The target is nucleoside 2-deoxyribosyltransferase from Lactobacillaceae: MNKLNAQHFYIAGAFRNVPLVQQIAGQLNDAGATQTFDWTQAQPNADLATLKGIAQLEQRGITSCDFLVFVFPGGKGANIEFGIATALQKPIFIFDTTDTVNNIAETTTFYQMDHVQKYRGTVGGFVNFIANNMLL

The starting design is a 70-residue minibinder: SKEEARRRFIEDLSTVFEPMAAFTEFILSRLKAAGGDKKENRELIRRYIEGMAEYRKDIIFITERYKAAQ

Here is the predicted structure of the unmutated complex.
């Protein structure tokens, strides 16, 4: 039930995947984890000044997390956040929605690093996958 | 096998169609909540078109992979 109790997570993903991001966050919460920052609640028509403030919250959210979830394929922002998490040596879990994260044409060198683990399947299976791999 | 390729294709399409449908519902919900705000509606529609273009790329890739397995 609380396999991820006391763990904190950040989810990076493209705007088109907001419902999936919210679904993953909900099931991680059900497993006892806490989201560091929910960017999906931000208004889509934010001006540049508001975007700066959101970016600062996103950076703090990534810095304070125990692991980062990356919903693949990601947009510009999600890939930047992936890079921040990599530099901070955070474990990264990729939810692969297209079965292409390892396709040479679609992947990047950073997705192949040792701190990156990839999953394809259900959201429930993904949460279990994360829980089983955080104890390693 | 042709049957294995067909099952893989259907599974791949399902994993794209499900989030695509959820995104459509999300945009509709946000449009209803916007209450006719022209700026917010325009941005929501722009983001919807952008997201659907990305889902189109995924569908094309899945389709070409299936055709190559024939």

Two binder helices lie across a site made largely of loops. The target offers a nonpolar patch at F15, V18 and P19, with the positively charged R16 beside it. It also presents a loop carrying P44 and N45, and a polar region that includes T97, T98, D99, T100, N103 and R120.

Every structure and binding effect described here is predicted by computation, not measured. Each mutant is built on and compared with the baseline, meaning the best design so far.

Q: Binder D58, on helix 2, forms a salt bridge with target R16 and rests against target T98. Would D58E make the binder better?

A: Probably, yes. Glutamate keeps both contacts, and its extra methylene may let it reach them more comfortably. Elsewhere, binder D12 loses both a repulsion from target D99 and a salt bridge to target R120, while binder T15 loses its hydrogen bond to target T97. D58E joins the baseline.

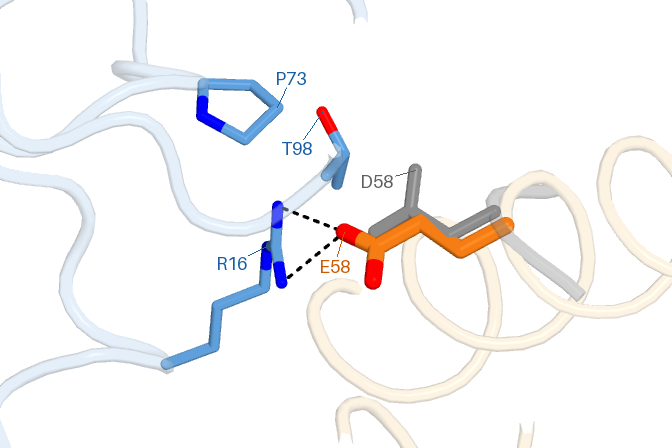
D58E near target R16, P73 and T98, with the old side chain in gray, the new one in orange and target residues in blue. Each close-up shows one of several predicted models, with close polar atoms joined by dashes; only those that persist from model to model count as bonds in the text.

Q: Binder R30 lies against target P44, binder E43 against target P44 and N45, and binder E54 against target R16. Will R30I, E43F and E54D let the binder engage the target more strongly?

A: No, less strongly, by prediction. F43 keeps the same neighbours and D54 adds a salt bridge to target R16, but I30 makes no lasting contact. Losing the arginine's reach may matter, though the three changes cannot be separated.

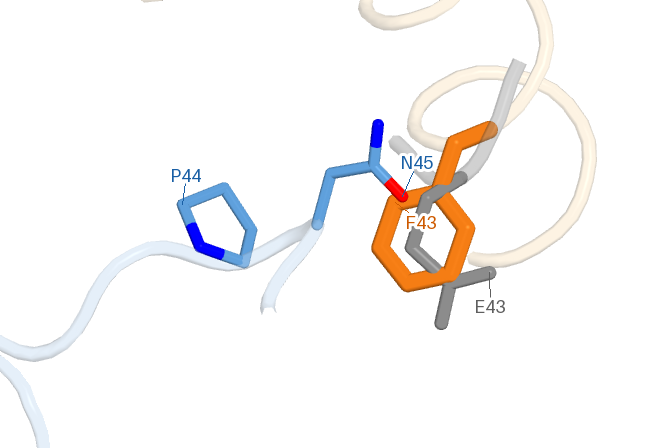
E43F beside target P44 and N45.

Q: Binder E40, on helix 2, only grazes target P44. Does E40V raise binding?

A: It doesn't; predicted binding is flat. Valine brushes target Q43 and P44, and binder R30 gains a hydrogen bond to the backbone of target T40. These additions seem too small to matter here, and the baseline stays.

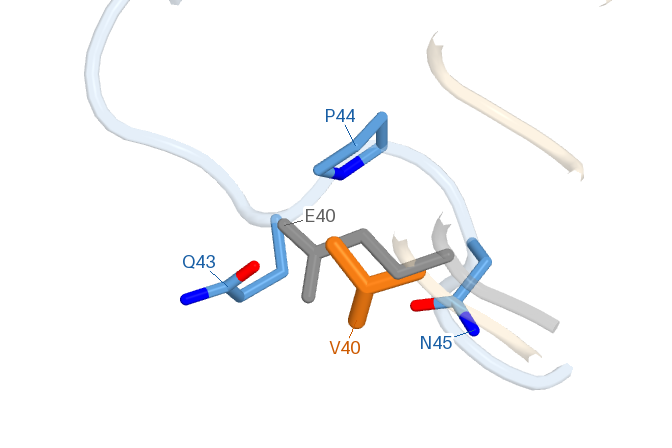
E40V with target Q43, P44 and N45.

Q: Binder E43 meets target P44 and N45, while binder E54 and E58 both contact target R16. Would E43V, E54D and E58D leave the binder binding any differently from the baseline?

A: Yes, more weakly in the model. V43 keeps its contacts and D54 pairs with target R16, but D58 no longer holds target R16 or T98. Undoing the earlier gain at position 58 is a plausible cause, though it is not isolated here.

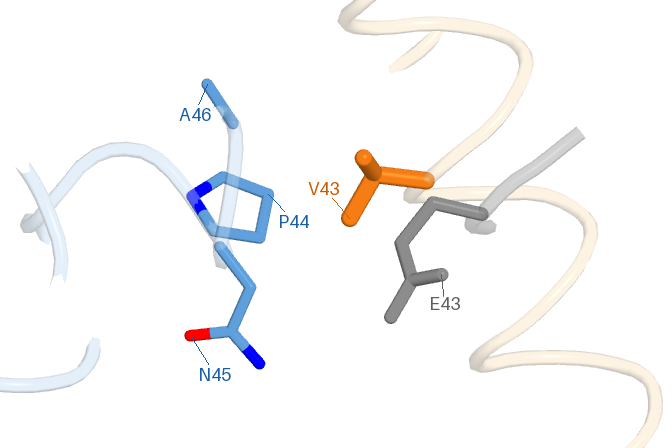
E43V with target P44, N45 and A46.

Q: Binder F26 sits on target F15, V18 and P19, binder R47 leans on target F15, and binder G51 skims target R16. Would F26W, R47L and G51D make the binder better?

A: Probably not; it looks far worse. The binder has no reliable placement, so no new contacts can be read. A bulkier ring, a lost arginine or a new charge where there was no side chain could each be responsible.

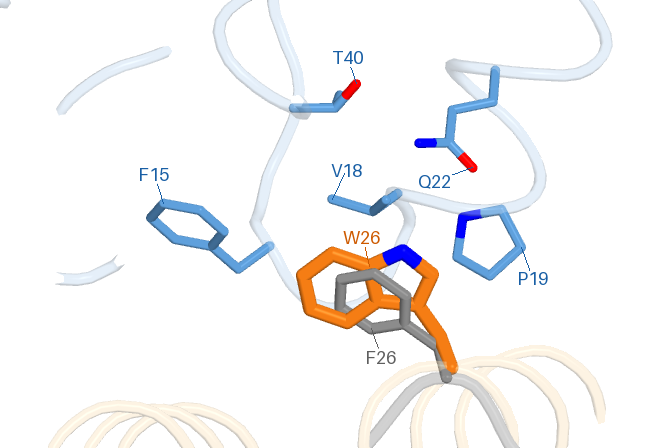
F26W among target F15, V18, P19, Q22 and T40.

Q: Binder I27 and E40 lightly touch target F15 and P44, respectively. Binder Y55 lies against target R16 and hydrogen-bonds to its backbone. Will I27E, E40N and Y55R let the binder engage more strongly?

A: No, it is predicted to engage far less strongly, and its position becomes uncertain. An acid beside nonpolar target F15 and a positive charge beside target R16 are both plausible liabilities.

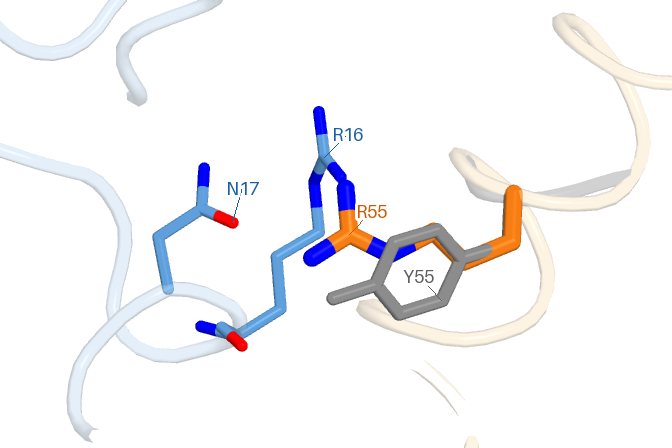
Y55R, laid onto the earlier design's pose, with target R16 and N17.

Q: Binder R47, on helix 2, rests on target F15. Does R47I alone raise binding?

A: It doesn't; it sharply lowers predicted binding, leaving no trustworthy arrangement of the complex. Isoleucine is nonpolar like its intended partner, but a short, branched side chain may be unable to replace arginine's long stem and charged tip.

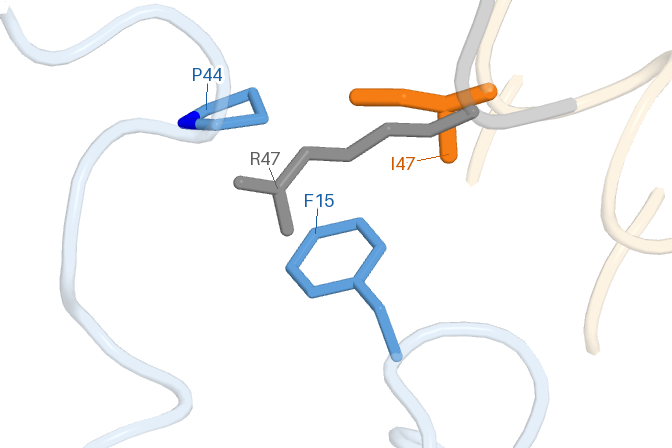
R47I beside target F15 and P44.

Q: Binder A22 contacts target P19, while binder I27 grazes target F15 and binder R47 lies against it. Would A22F, I27V and R47F leave binding any different?

A: Yes, it is expected to be much weaker, and no dependable binding geometry emerges. A large ring may crowd position 22, and replacing R47 has already proved costly in the model, but neither can be singled out.

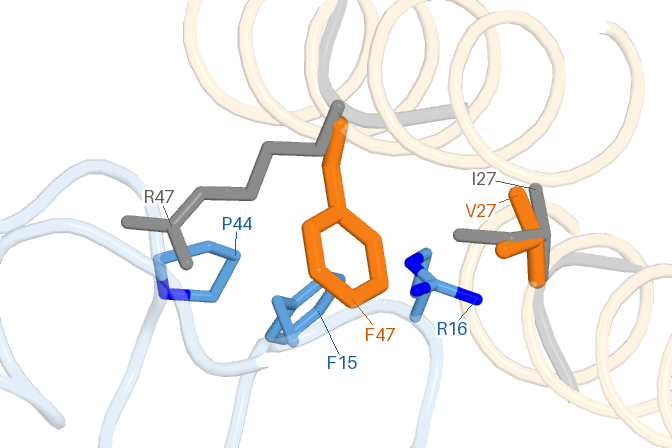
R47F and I27V, laid onto the earlier design's pose, with target F15, R16 and P44.

Q: Binder E58 pairs with target R16 and touches target T98. Would E58Y make the binder better?

A: Probably not; it looks far worse. The model cannot place the binder with confidence. Tyrosine is bulky and neutral, so the likely costs are crowding and the missing salt bridge.

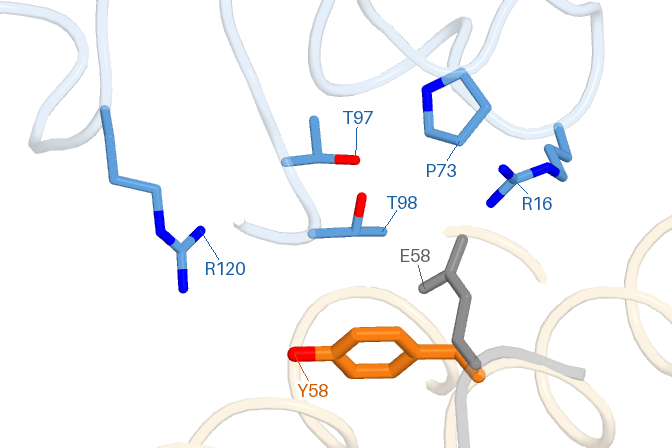
E58Y, laid onto the earlier design's pose, with target R16, P73, T97, T98 and R120.

Q: The binder's own P19, in helix 1, has no consistent contact with the target. Will P19Q let the binder engage more strongly?

A: Yes, far more strongly, by prediction. Q19 hydrogen-bonds to target T97. Binder D12 now touches target T98 and pairs with target R120, and binder E58 gains a hydrogen bond to target T98. Glutamine probably suits these threonine-rich surroundings, and removing proline, which lacks a backbone NH, may also relax the helix. P19Q joins D58E in the baseline.

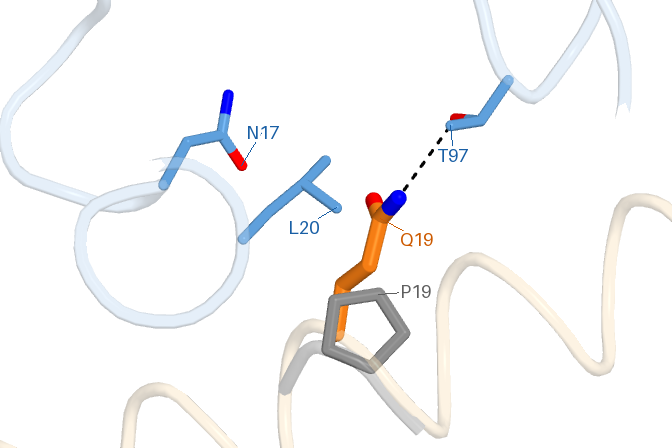
P19Q with target N17, L20 and T97.

Q: Binder F26, on helix 1, covers target F15, V18 and P19. Does F26Y raise binding?

A: It doesn't; computed binding falls steeply, with no reliable picture of the complex. Only a hydroxyl is added, which suggests that this nonpolar patch lacks either the room or a hydrogen-bond partner for it.

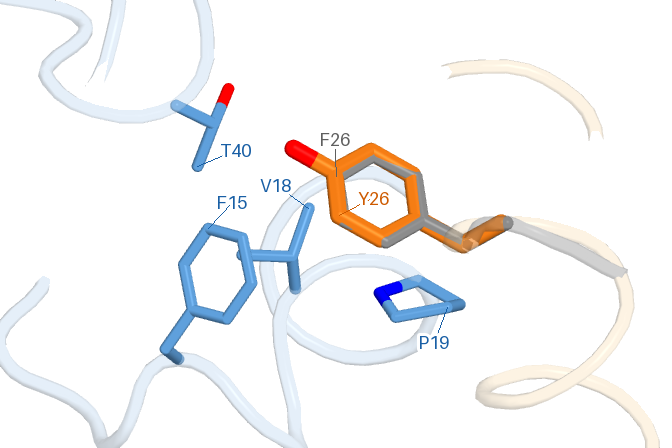
F26Y, laid onto the earlier design's pose, with target F15, V18, P19 and T40.

Q: Binder I27 just reaches target F15, binder E40 now has no stable contact, and binder E54 lies against target R16. Would I27V, E40V and E54D leave binding any different from the baseline?

A: Yes, it is predicted to be stronger. V40 settles against target Q43 and P44, while V27 and D54 only brush their partners. Binder L44 gains contact with target F15 and binder R30 bonds to the backbone of target T40, though binder Y55 loses a hydrogen bond to target N17. Closer packing along the loop may explain the gain, but E40V alone is neutral on an earlier baseline, so no single change earns the credit. All three carry forward.

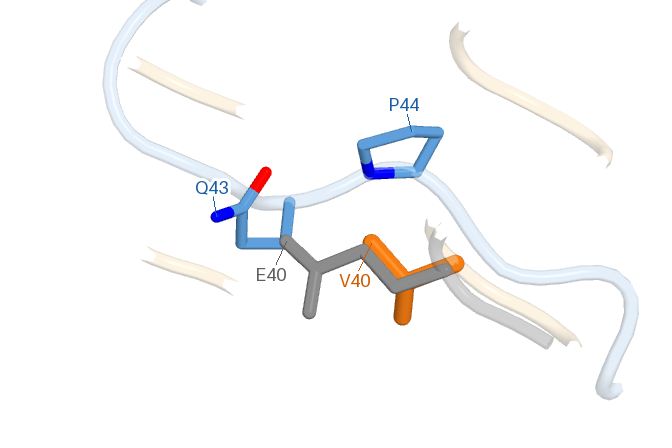
E40V beside target Q43 and P44.

Q: Binder R47 now lies against both target F15 and P44. Would R47F make the binder better?

A: Probably not; it looks far worse. Phenylalanine touches the same two residues, so the contacts do not explain the drop. Since every nonpolar replacement tried here appears in a much poorer mutant, arginine's charge or flexibility may matter.

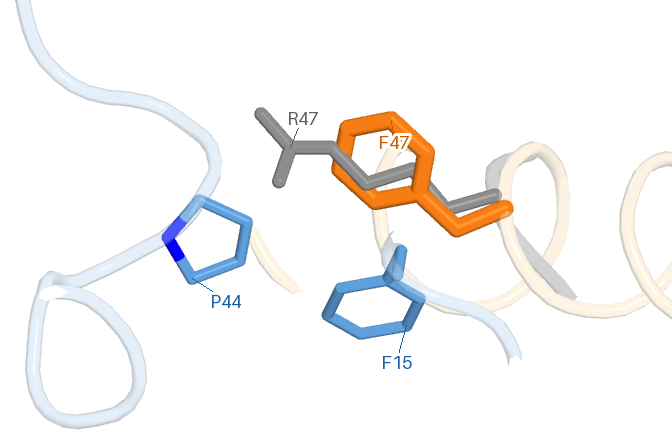
R47F with target F15 and P44.

Q: Binder Y55, on helix 2, rests on target R16 and hydrogen-bonds to its backbone. Will Y55H let the binder engage more strongly?

A: No, less strongly in the model. Histidine still touches and hydrogen-bonds to target R16, but the backbone bond is gone. The smaller ring probably cannot reach where tyrosine's hydroxyl does.

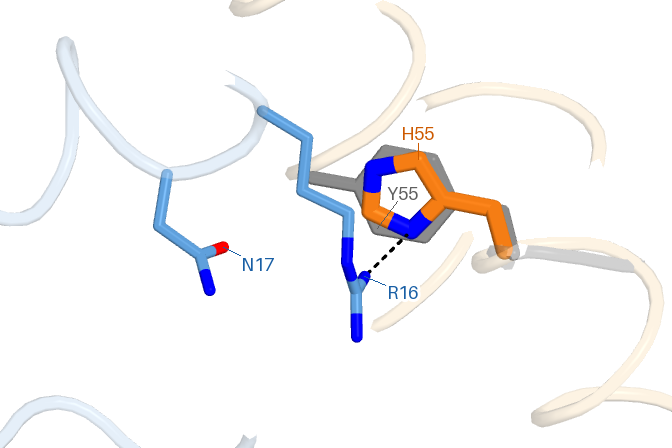
Y55H beside target R16 and N17.

Q: With binder Y55 still holding target R16 by packing and a backbone hydrogen bond, does Y55D raise binding?

A: It doesn't; it greatly lowers predicted binding. D55 forms a salt bridge with target R16, as does binder R65 with target D99. However, the tyrosine's contacts vanish, binder Q19 loses target T97, and binder F26 loses target P19. Charge pairing apparently cannot replace the ring's fit.

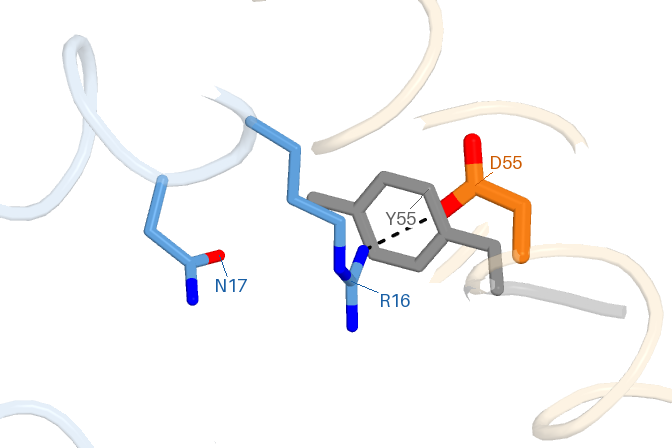
Y55D beside target R16 and N17.

Q: Binder D12 touches target T98, binder F23 sits on target F15 and R16, and binder F61 meets target T100 and N103. Would D12Y, F23Y and F61Y leave binding any different?

A: Yes, it is expected to be weaker. Y23 keeps its neighbours, Y12 hydrogen-bonds to the backbone of target T98, and Y61 bonds to target N103. Yet binder Q19 and E58 lose their hydrogen bonds to target T97 and T98. Together, the tyrosines may trade better bonds for poorer ones.

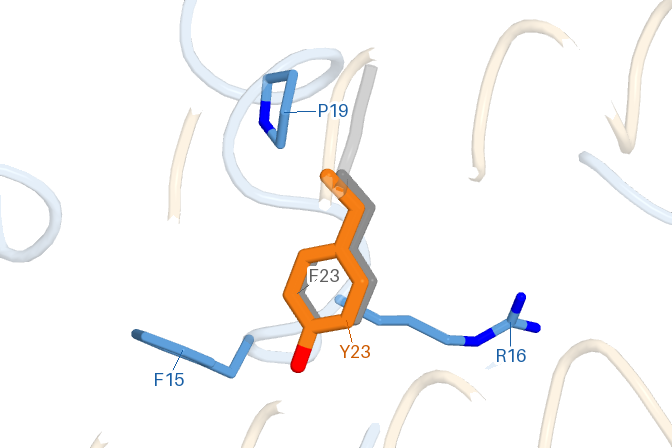
F23Y with target F15, R16 and P19.

Q: Binder E43, on helix 2, leans on target P44. Would E43Y make the binder better?

A: Probably not; it looks unchanged. Tyrosine reaches target N45 as well as P44, but binder L44 loses target F15 and P44, and binder R30 loses a backbone bond to target A42. Gains and losses may cancel, and the change is not kept.

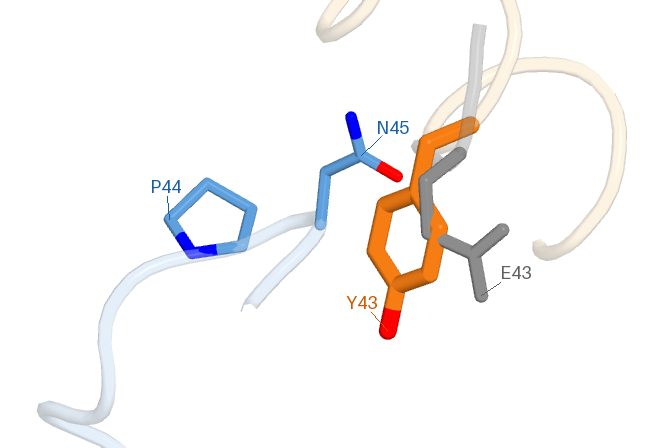
E43Y beside target P44 and N45.

The best design carries P19Q, I27V, E40V, E54D and E58 in place of D58. It has a confidently modelled interface and is predicted to bind far better than the start: SKEEARRRFIEDLSTVFEQMAAFTEFVLSRLKAAGGDKKVNRELIRRYIEGMADYRKEIIFITERYKAAQ

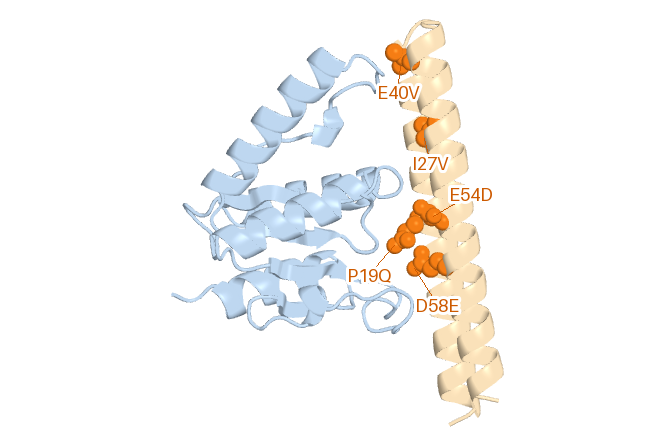
The final complex, with the target in pale blue, the binder in pale orange and side chains that differ from the start as orange spheres.

The predictions favor a binder that covers target F15, V18 and P19 with nonpolar side chains, especially phenylalanine at binder position 26, supported by A22 and F23. They favor arginine at binder position 47 against target F15 and P44. Around target R16, they prefer tyrosine at binder position 55 for packing and a backbone hydrogen bond, and glutamate at 58 for a salt bridge and contact with target T98. Glutamine at binder position 19, bonding to target T97, gives the largest predicted gain.

Binder R30, V40 and L44 line the target's T40 to P44 stretch, where binder position 43 tolerates either glutamate or tyrosine. The predictions argue against proline at binder position 19, a hydroxyl on the ring at 26, nonpolar replacements at 47, smaller or charged residues at 55, and a shorter acid or a tyrosine at 58. They also caution against adding a salt bridge or hydrogen bond at the expense of these contacts.